User: The target is a carrier domain-containing protein: MDKAAFFAAIAEILEVDGSGLTGEENVRDIGNWDSLSVISFVAMVDSDLGRIVDGEKLKSAVTLNDLAAVAGL
The starting design is an antibody Fv: VH: EVQLVQSGAEVKKPGSSVKVSCKASGGALQFSFLSWVRQAPGQGLEWMGAIIIILDKANYAQKFQGRVTITADESTSTAYMELSSLRSEDTAVYYCARLMFLVKPGTYWGQGTLVTVSS VL: NFMLTQPHSVSESPGKTVTISCTRSSGSIGSNNVQWYQQRPGSAPTTVIYENNKRPSGVPDRFSGSIDSSSNSASLTISGLKTEDEADYYCQSLDLRDVYSIFGGGTKLTVL

Structure prediction before any mutation:
Amino acid sequence: MDKAAFFAAIAEILEVDGSGLTGEENVRDIGNWDSLSVISFVAMVDSDLGRIVDGEKLKSAVTLNDLAAVAGL
Amino acid sequence: EVQLVQSGAEVKKPGSSVKVSCKASGGALQFSFLSWVRQAPGQGLEWMGAIIIILDKANYAQKFQGRVTITADESTSTAYMELSSLRSEDTAVYYCARLMFLVKPGTYWGQGTLVTVSS
Amino acid sequence: NFMLTQPHSVSESPGKTVTISCTRSSGSIGSNNVQWYQQRPGSAPTTVIYENNKRPSGVPDRFSGSIDSSSNSASLTISGLKTEDEADYYCQSLDLRDVYSIFGGGTKLTVL
């Protein structure tokens, strides 16, 4: 999965339009980063990328690029 | 396999507190929506509160607000529920319930912990 | 705040079909996922339906769940009733966003 596909997956989780995402966006500015979004993200990383999210890295993530790093991209 | 093992039965006096533990195996606890649910003798299931462990975010039913605290220790894969200012009407079986949304989705239940409040 | 109302009891003969309702008092039944639990006497509950209409592995397909927006209710349907289905059944509305849940009052199913 490349970063463009990853950002599209995040946009789908947030239920927003994913066009024009650069990775520098604060995830809380582009959508509702709530408990359901976080659970969905963790599930996607496990299911699609075969990785287990580090909870401490996830708690400190701010940007889409930070989330990509949490997913090991 | 997914298992939830709870601490043993307790007999408590009115006005005291109880802390029930729930140890999870079969998957990392941090990826869980974990609830505490009680059942008084002959009664239905009553939701007390829950924690989303990876967020350290807990919320409680209004009835228990101020008396219940739900926490988790990810290093030991154990969640806790503490209920304070116990009354006789708090006599119940207390269950932990873990929502799994990755492997084997659904809610998995601990065996229950009987807490008896009597003088 | 809202309530989930279930009938107190239902009964039906082996081989027949029963439907247990779960009616939401305010807000839409479809706003949150509905789970159904079976509890046999002396045991912890087990899940028979999650996310409105999905069965966990090992739950027979004679158990089904549905949502009806017009009556603002969820339903658990058990076809081909067996005596082992005699149990208490609970619906639950689960809000993962606000970390909130509520149970229906429970329904005792008797298989005569």
How does it sit on the target?

Expert: It covers a largely helical, hydrophobic patch. All structures and binding effects here come from computation, not experiment. HC and LC mark the antibody's heavy and light chains, each numbered sequentially.

In CDR-H1, HC F31 lies against target V42, I52 and V53. In CDR-H2, HC I52 meets target S35, HC I54 meets G55 and L58, and HC L55 meets S35 and V38. CDR-H3 places HC F101 on target I39 and HC L102 on D46. In CDR-L3, LC L96 covers target L36 and I39, LC R97 forms salt bridges with target E15 and D34, and both hydrogen-bond to target S35 through their backbones.

User: Would HC I52L/LC V99L leave binding unaffected?

Expert: No, predicted binding rises sharply. HC L52 keeps the contact with target S35 and also reaches I39, while LC L99 rests against S35, which valine only grazes. HC F101 gains target V42, LC L96 trades its hydrogen bond to target S35 for one to the L36 backbone, and HC L55 leaves S35. The leucines seem to fit this helix more closely, though neither can be credited alone. This candidate becomes the reference for comparison.

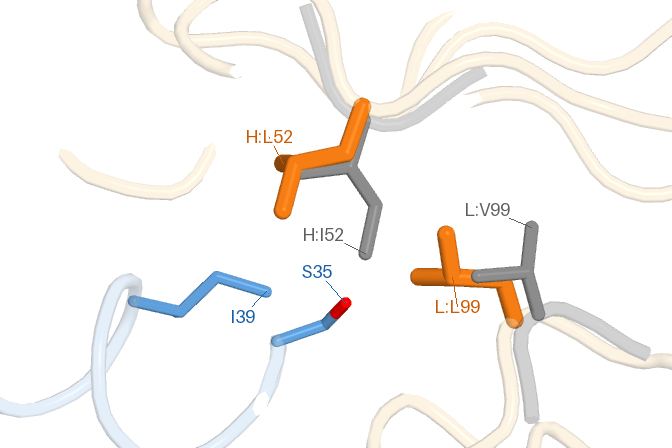
HC I52L/LC V99L beside target S35 and I39, with old side chains gray, new ones orange and target residues blue. Each close-up shows one of several predicted models, with close polar atoms joined by dashes; only those that persist from model to model count as bonds in the text.

User: Is HC F101V worth pursuing?

Expert: No, it is predicted to bind far worse. Phenylalanine spans target I39 and V42, whereas valine reaches only I39. HC L102 also loses target D46, and LC L96 loses target I39 and its backbone bond to L36. The ring probably steadies neighboring contacts as well as making its own.

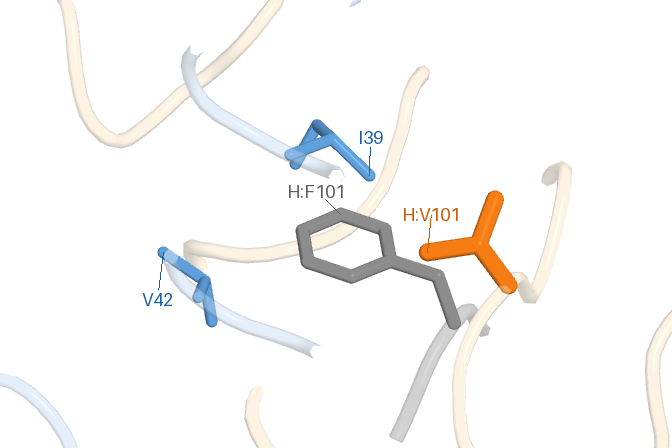
HC F101V with target I39 and V42.

User: In short, what is the expected effect of HC I54Y?

Expert: It is expected to diminish binding greatly. Isoleucine sits on target G55; tyrosine adds V38, L58 and K59, hydrogen-bonding to the backbones of the last two. However, HC F31 shifts from target I52 to V38, V53 and G55, HC F101 loses target V42, and HC L102 loses A43. The larger ring may win its contacts at the expense of the surrounding fit.

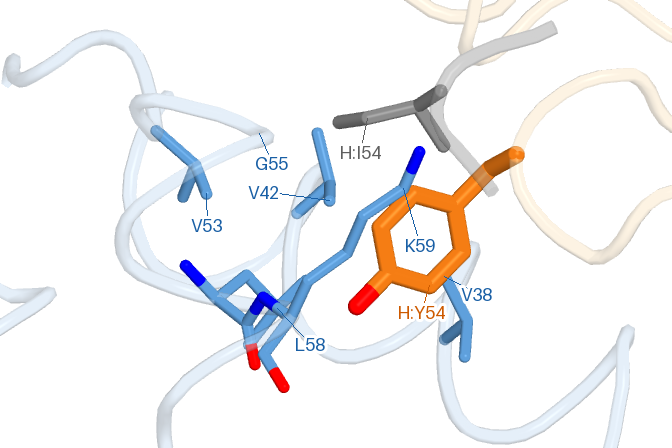
HC I54Y among target V38, G55, L58 and K59.

User: Does binding survive HC L52V/LC R97S intact?

Expert: No, it weakens greatly in the prediction. HC V52 keeps target I39 but loses S35. LC S97 offers a hydrogen bond to target D34 in place of arginine's salt bridge and its packing against D34 and L36. LC L96 also loses target I39. Either shortened side chain could be responsible.

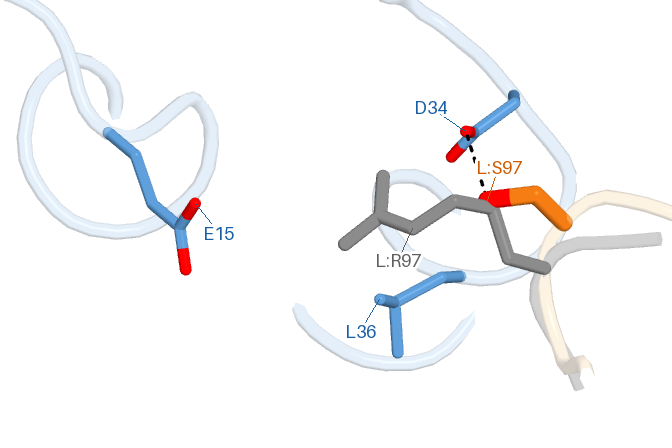
LC R97S near target E15, D34 and L36.

User: Is it true that HC F31Y would leave binding unaffected?

Expert: Yes, predicted binding is essentially unaffected. The ring still lies on target V42 and I52, and the new hydroxyl bonds to the V53 backbone. That bond may only repay the cost of taking the hydroxyl out of water. The reference keeps phenylalanine.

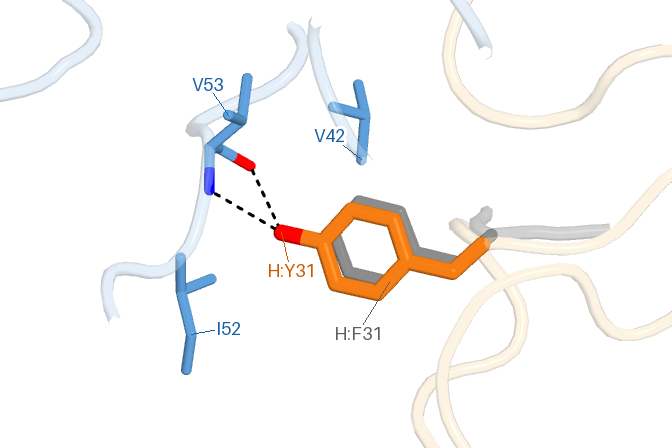
HC F31Y with target V42, I52 and V53.

User: Is the LC R97K candidate worth pursuing?

Expert: Not for binding, which is computed to be about the same. Lysine stays against target D34 but lacks arginine's salt bridge and L36 contact. This suggests that a long, positive side chain near the acidic residues matters more than that particular bridge. Arginine stays.

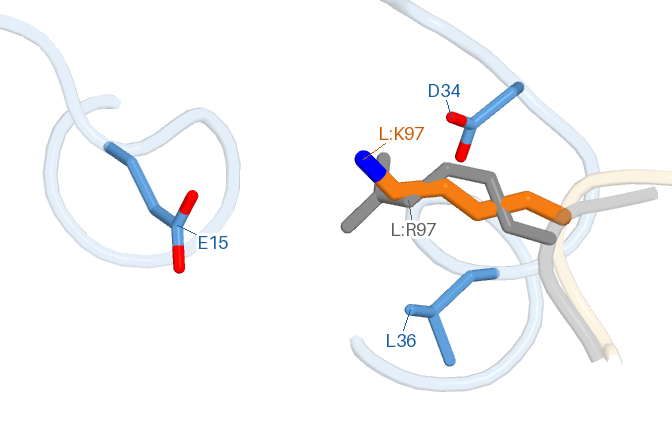
LC R97K near target E15, D34 and L36.

User: What effect should I expect from HC I54V?

Expert: Expect much weaker binding. Isoleucine rests on target G55, while valine, a carbon smaller, only skims V38, G55, L58 and K59. HC F101 loses target V42, and LC L96 loses its backbone bond to target L36. Taken with the tyrosine result, this points to a site with little tolerance for changes in size.

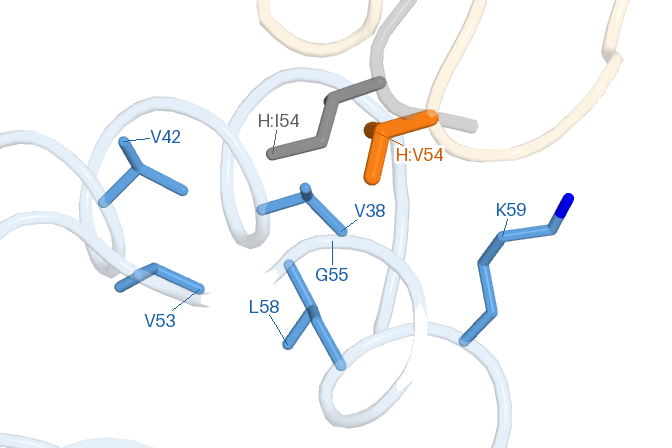
HC I54V among target V38, G55, L58 and K59.

User: Does binding stay intact with HC P105S?

Expert: Yes, and it is predicted to improve. Neither residue at this CDR-H3 position makes a lasting contact with the target, so contacts do not explain the gain. Replacing proline might let the loop settle more comfortably. HC P105S joins the reference.

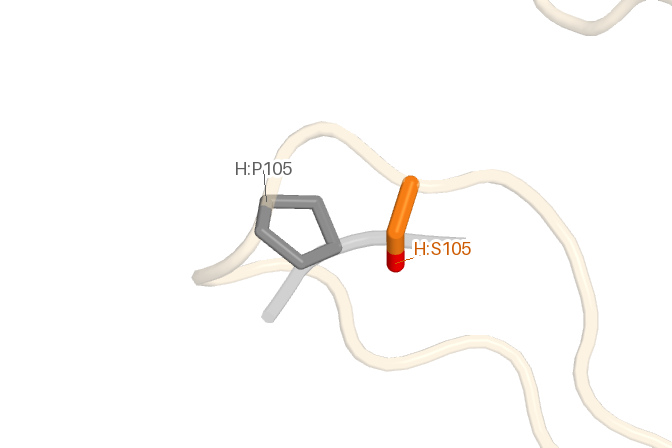
HC P105S, with no target residue close enough to be shown.

User: Would HC Q30K leave binding as it is?

Expert: Yes, modelled binding is about the same. Glutamine brushes target V53 and G55, and lysine hydrogen-bonds to the V53 backbone. As with HC F31Y, a bond to that backbone brings no clear benefit, and the mutation is not kept.

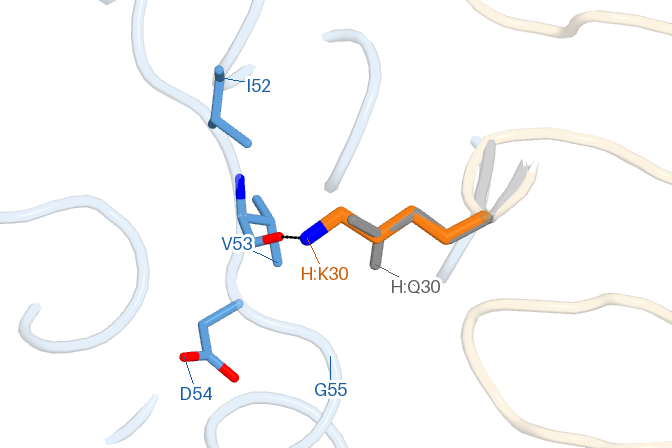
HC Q30K beside target I52, V53, D54 and G55.

User: Is LC R97Y worth taking further?

Expert: No, its predicted binding is far worse. Tyrosine keeps the contact with target L36 but gives up both packing and salt bridge at D34. Since lysine is tolerated here, the missing positive charge is a likely cause.

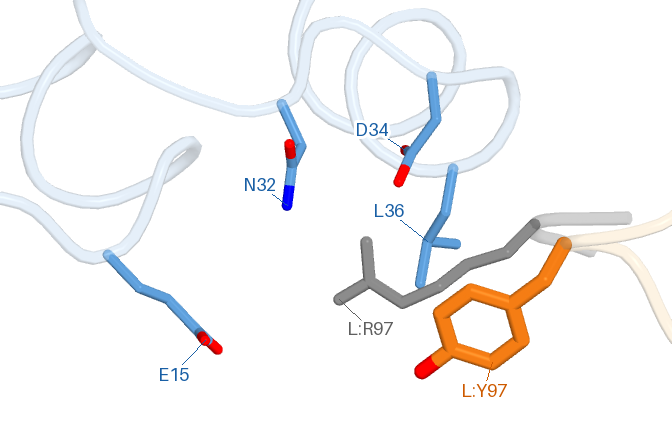
LC R97Y near target E15, N32, D34 and L36.

User: Briefly, what should HC F31Y/HC I54L do to binding?

Expert: The pair is expected to diminish it. HC Y31 again keeps target V42 and I52 and bonds to the V53 backbone. HC L54 touches target G55 but not L58, both of which isoleucine reaches in the current reference. HC F31Y alone is neutral on the previous reference, so leucine's different branching is the likelier cost.

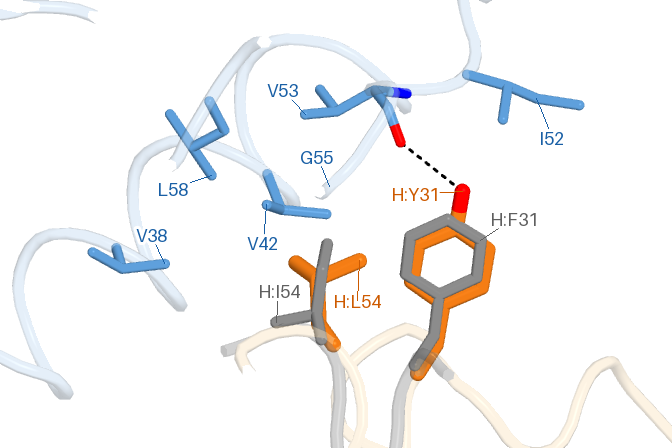
HC F31Y/HC I54L with target V42, I52, V53, G55 and L58.

User: Does binding survive HC K57F/LC L96Y intact?

Expert: No, it is predicted to weaken. HC F57, like the lysine, only grazes target S35, and LC Y96 covers target L36 and I39 as leucine does. The contacts reveal neither the reason nor which mutation is responsible.

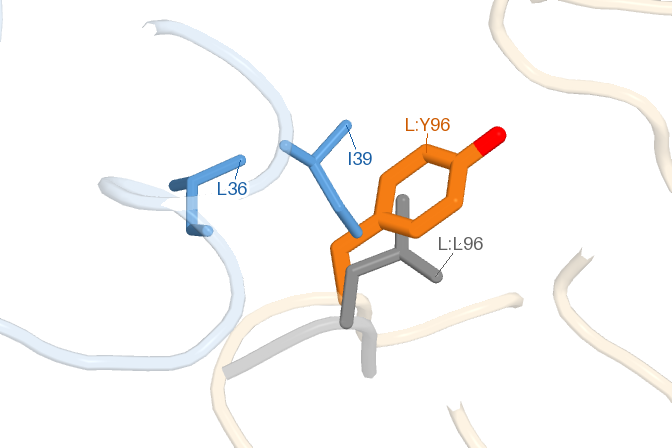
LC L96Y against target L36 and I39.

User: Is it true that HC I54W/HC F101L would make no difference?

Expert: No, computed binding drops steeply. In the reference, HC I54 lies on target G55 and L58, and HC F101 on target I39 and V42. This candidate cannot be placed reliably on the target, so its contacts are unknown. The result is consistent with the sensitivity of both positions to single mutations.

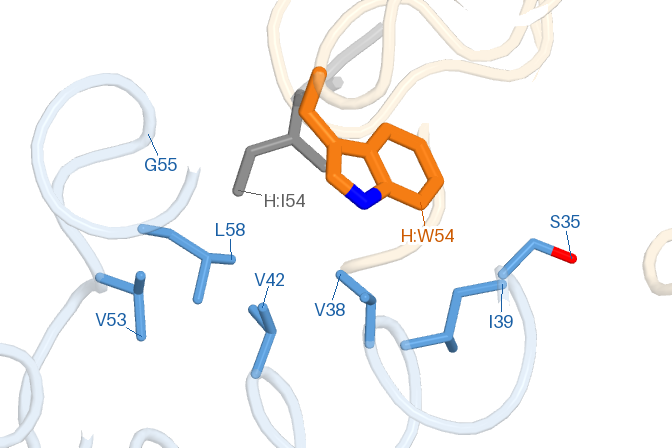
HC I54W in a tentative placement near target V38, G55 and L58.

User: Is HC F101A/LC R97Y worth pursuing for binding?

Expert: No, it binds far worse in the model. The pose shifts: HC A101 meets target I39 and S40 instead of I39 and V42, and LC Y97 touches target D34 without the salt bridge or L36 contact. HC F31, HC L52 and HC L102 lose target I52, I39 and V42, respectively. LC R97Y is very costly alone, so alanine's share is unclear.

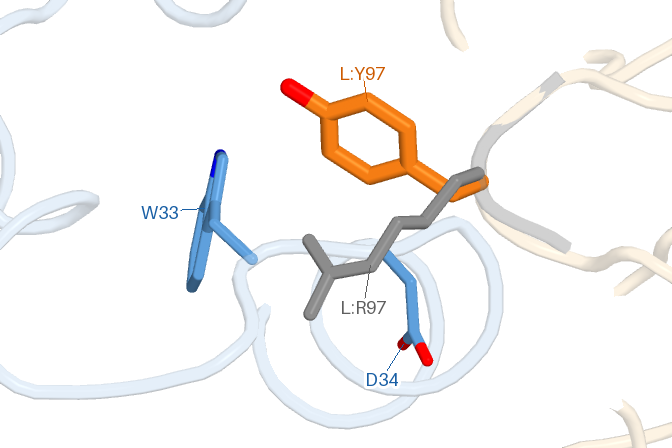
LC R97Y near target W33 and D34, with the old binder overlaid on the new pose.

User: What is the expected effect of HC F31I?

Expert: It is expected to reduce binding. Phenylalanine lies against target V42 and I52, whereas isoleucine finds no stable contact. With tyrosine tolerated, the position appears to need the reach and flat face of an aromatic ring.

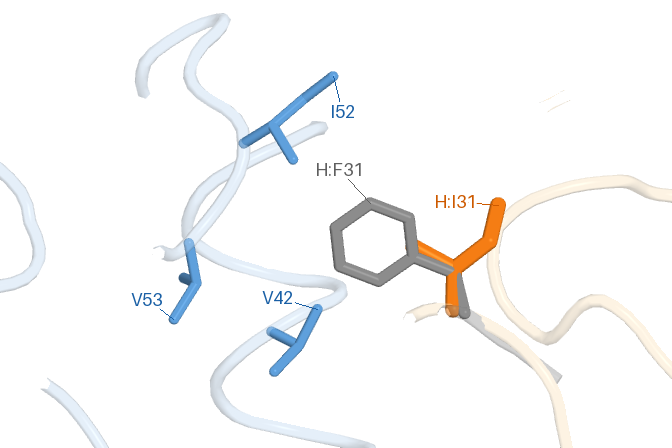
HC F31I with target V42, I52 and V53.

User: Does binding hold up with HC F33V?

Expert: Yes, and the prediction improves. Phenylalanine at this CDR-H1 position has no persistent target contact, and valine only brushes target I39. Elsewhere, HC K57 gains a hydrogen bond to target S35, and LC R97 gains a salt bridge to target E15. The benefit may be indirect, with the smaller residue letting nearby loops settle. HC F33V is carried into the reference.

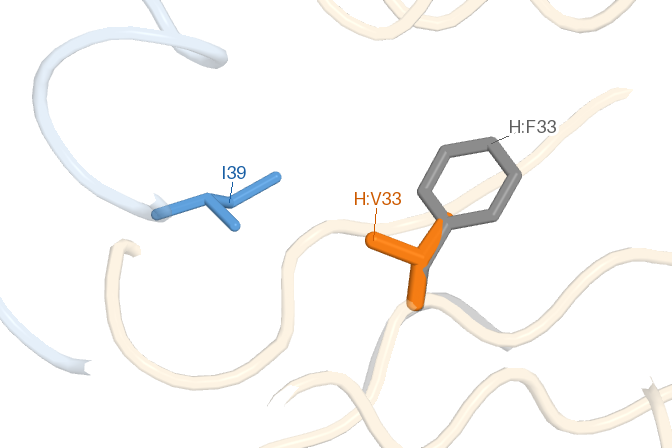
HC F33V beside target I39.

User: Would HC F101M/HC L102R leave binding unaffected?

Expert: No, predicted binding falls a long way. HC M101 retains target I39 and V42. HC R102 keeps target V42 and D46, exchanges A43 for I52, and adds a salt bridge to D46, while HC V33 settles onto target I39. These contacts do not account for the drop. Losing the rigid ring or partly burying a charge could each contribute.

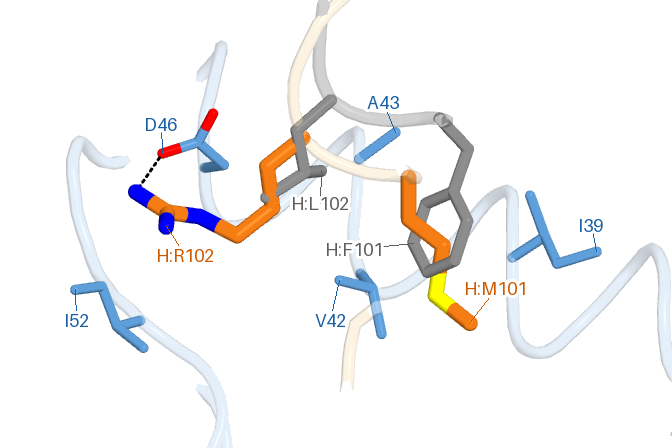
HC F101M/HC L102R with target I39, V42, A43, D46 and I52.

User: Is HC F101P a candidate to pursue?

Expert: No, it is predicted to bind far worse. Proline keeps target I39 but misses V42, and HC L102 loses target D46. Valine shows these losses too, which suggests insufficient reach, and proline may also constrain the loop.

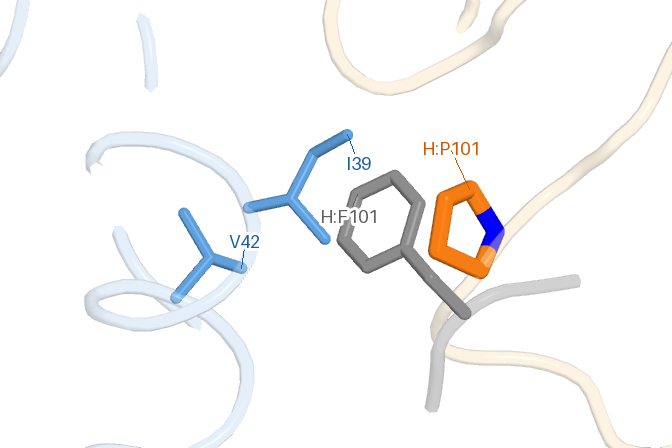
HC F101P with target I39 and V42.

User: Which design is best overall?

Expert: The one carrying HC F33V/HC I52L/HC P105S/LC V99L. It is predicted to bind far better than the start, and its interface is modelled with confidence.

Its sequence is: VH: EVQLVQSGAEVKKPGSSVKVSCKASGGALQFSVLSWVRQAPGQGLEWMGAILIILDKANYAQKFQGRVTITADESTSTAYMELSSLRSEDTAVYYCARLMFLVKSGTYWGQGTLVTVSS VL: NFMLTQPHSVSESPGKTVTISCTRSSGSIGSNNVQWYQQRPGSAPTTVIYENNKRPSGVPDRFSGSIDSSSNSASLTISGLKTEDEADYYCQSLDLRDLYSIFGGGTKLTVL

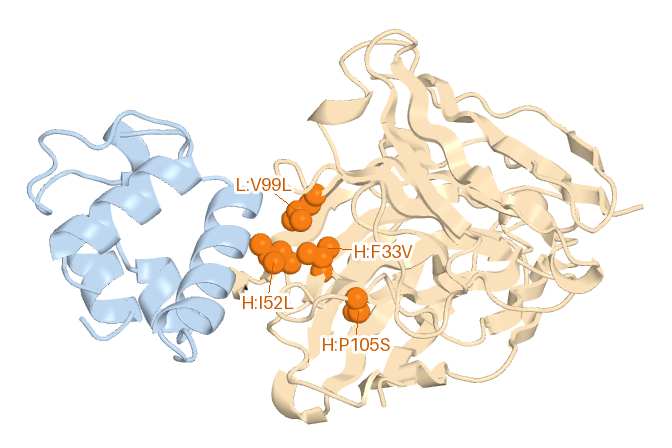
The final complex, with the target pale blue, the binder pale orange and side chains that differ from the start as orange spheres.

User: What does this target want from a binder?

Expert: The predictions favor closely fitted hydrophobic side chains over target L36, V38, I39 and V42. Phenylalanine suits HC 101, spanning target I39 and V42, and either phenylalanine or tyrosine suits HC 31, against target V42 and I52. HC 54 favors isoleucine beside target G55. Leucines at HC 52, HC 55, HC 102, LC 96 and LC 99 complete the surface, though no candidate isolates their individual contributions.

At the acidic edge formed by target E15 and D34, the predictions favor arginine or lysine at LC 97. They also favor valine at HC 33 and serine at HC 105, so loop positions with little or no target contact deserve attention.

They argue against shrinking HC 101, removing the ring at HC 31, changing the size or branching of HC 54, and losing the charge at LC 97. An added hydrogen bond or salt bridge does not by itself raise predicted binding, and the hydrophobic fit appears to matter more.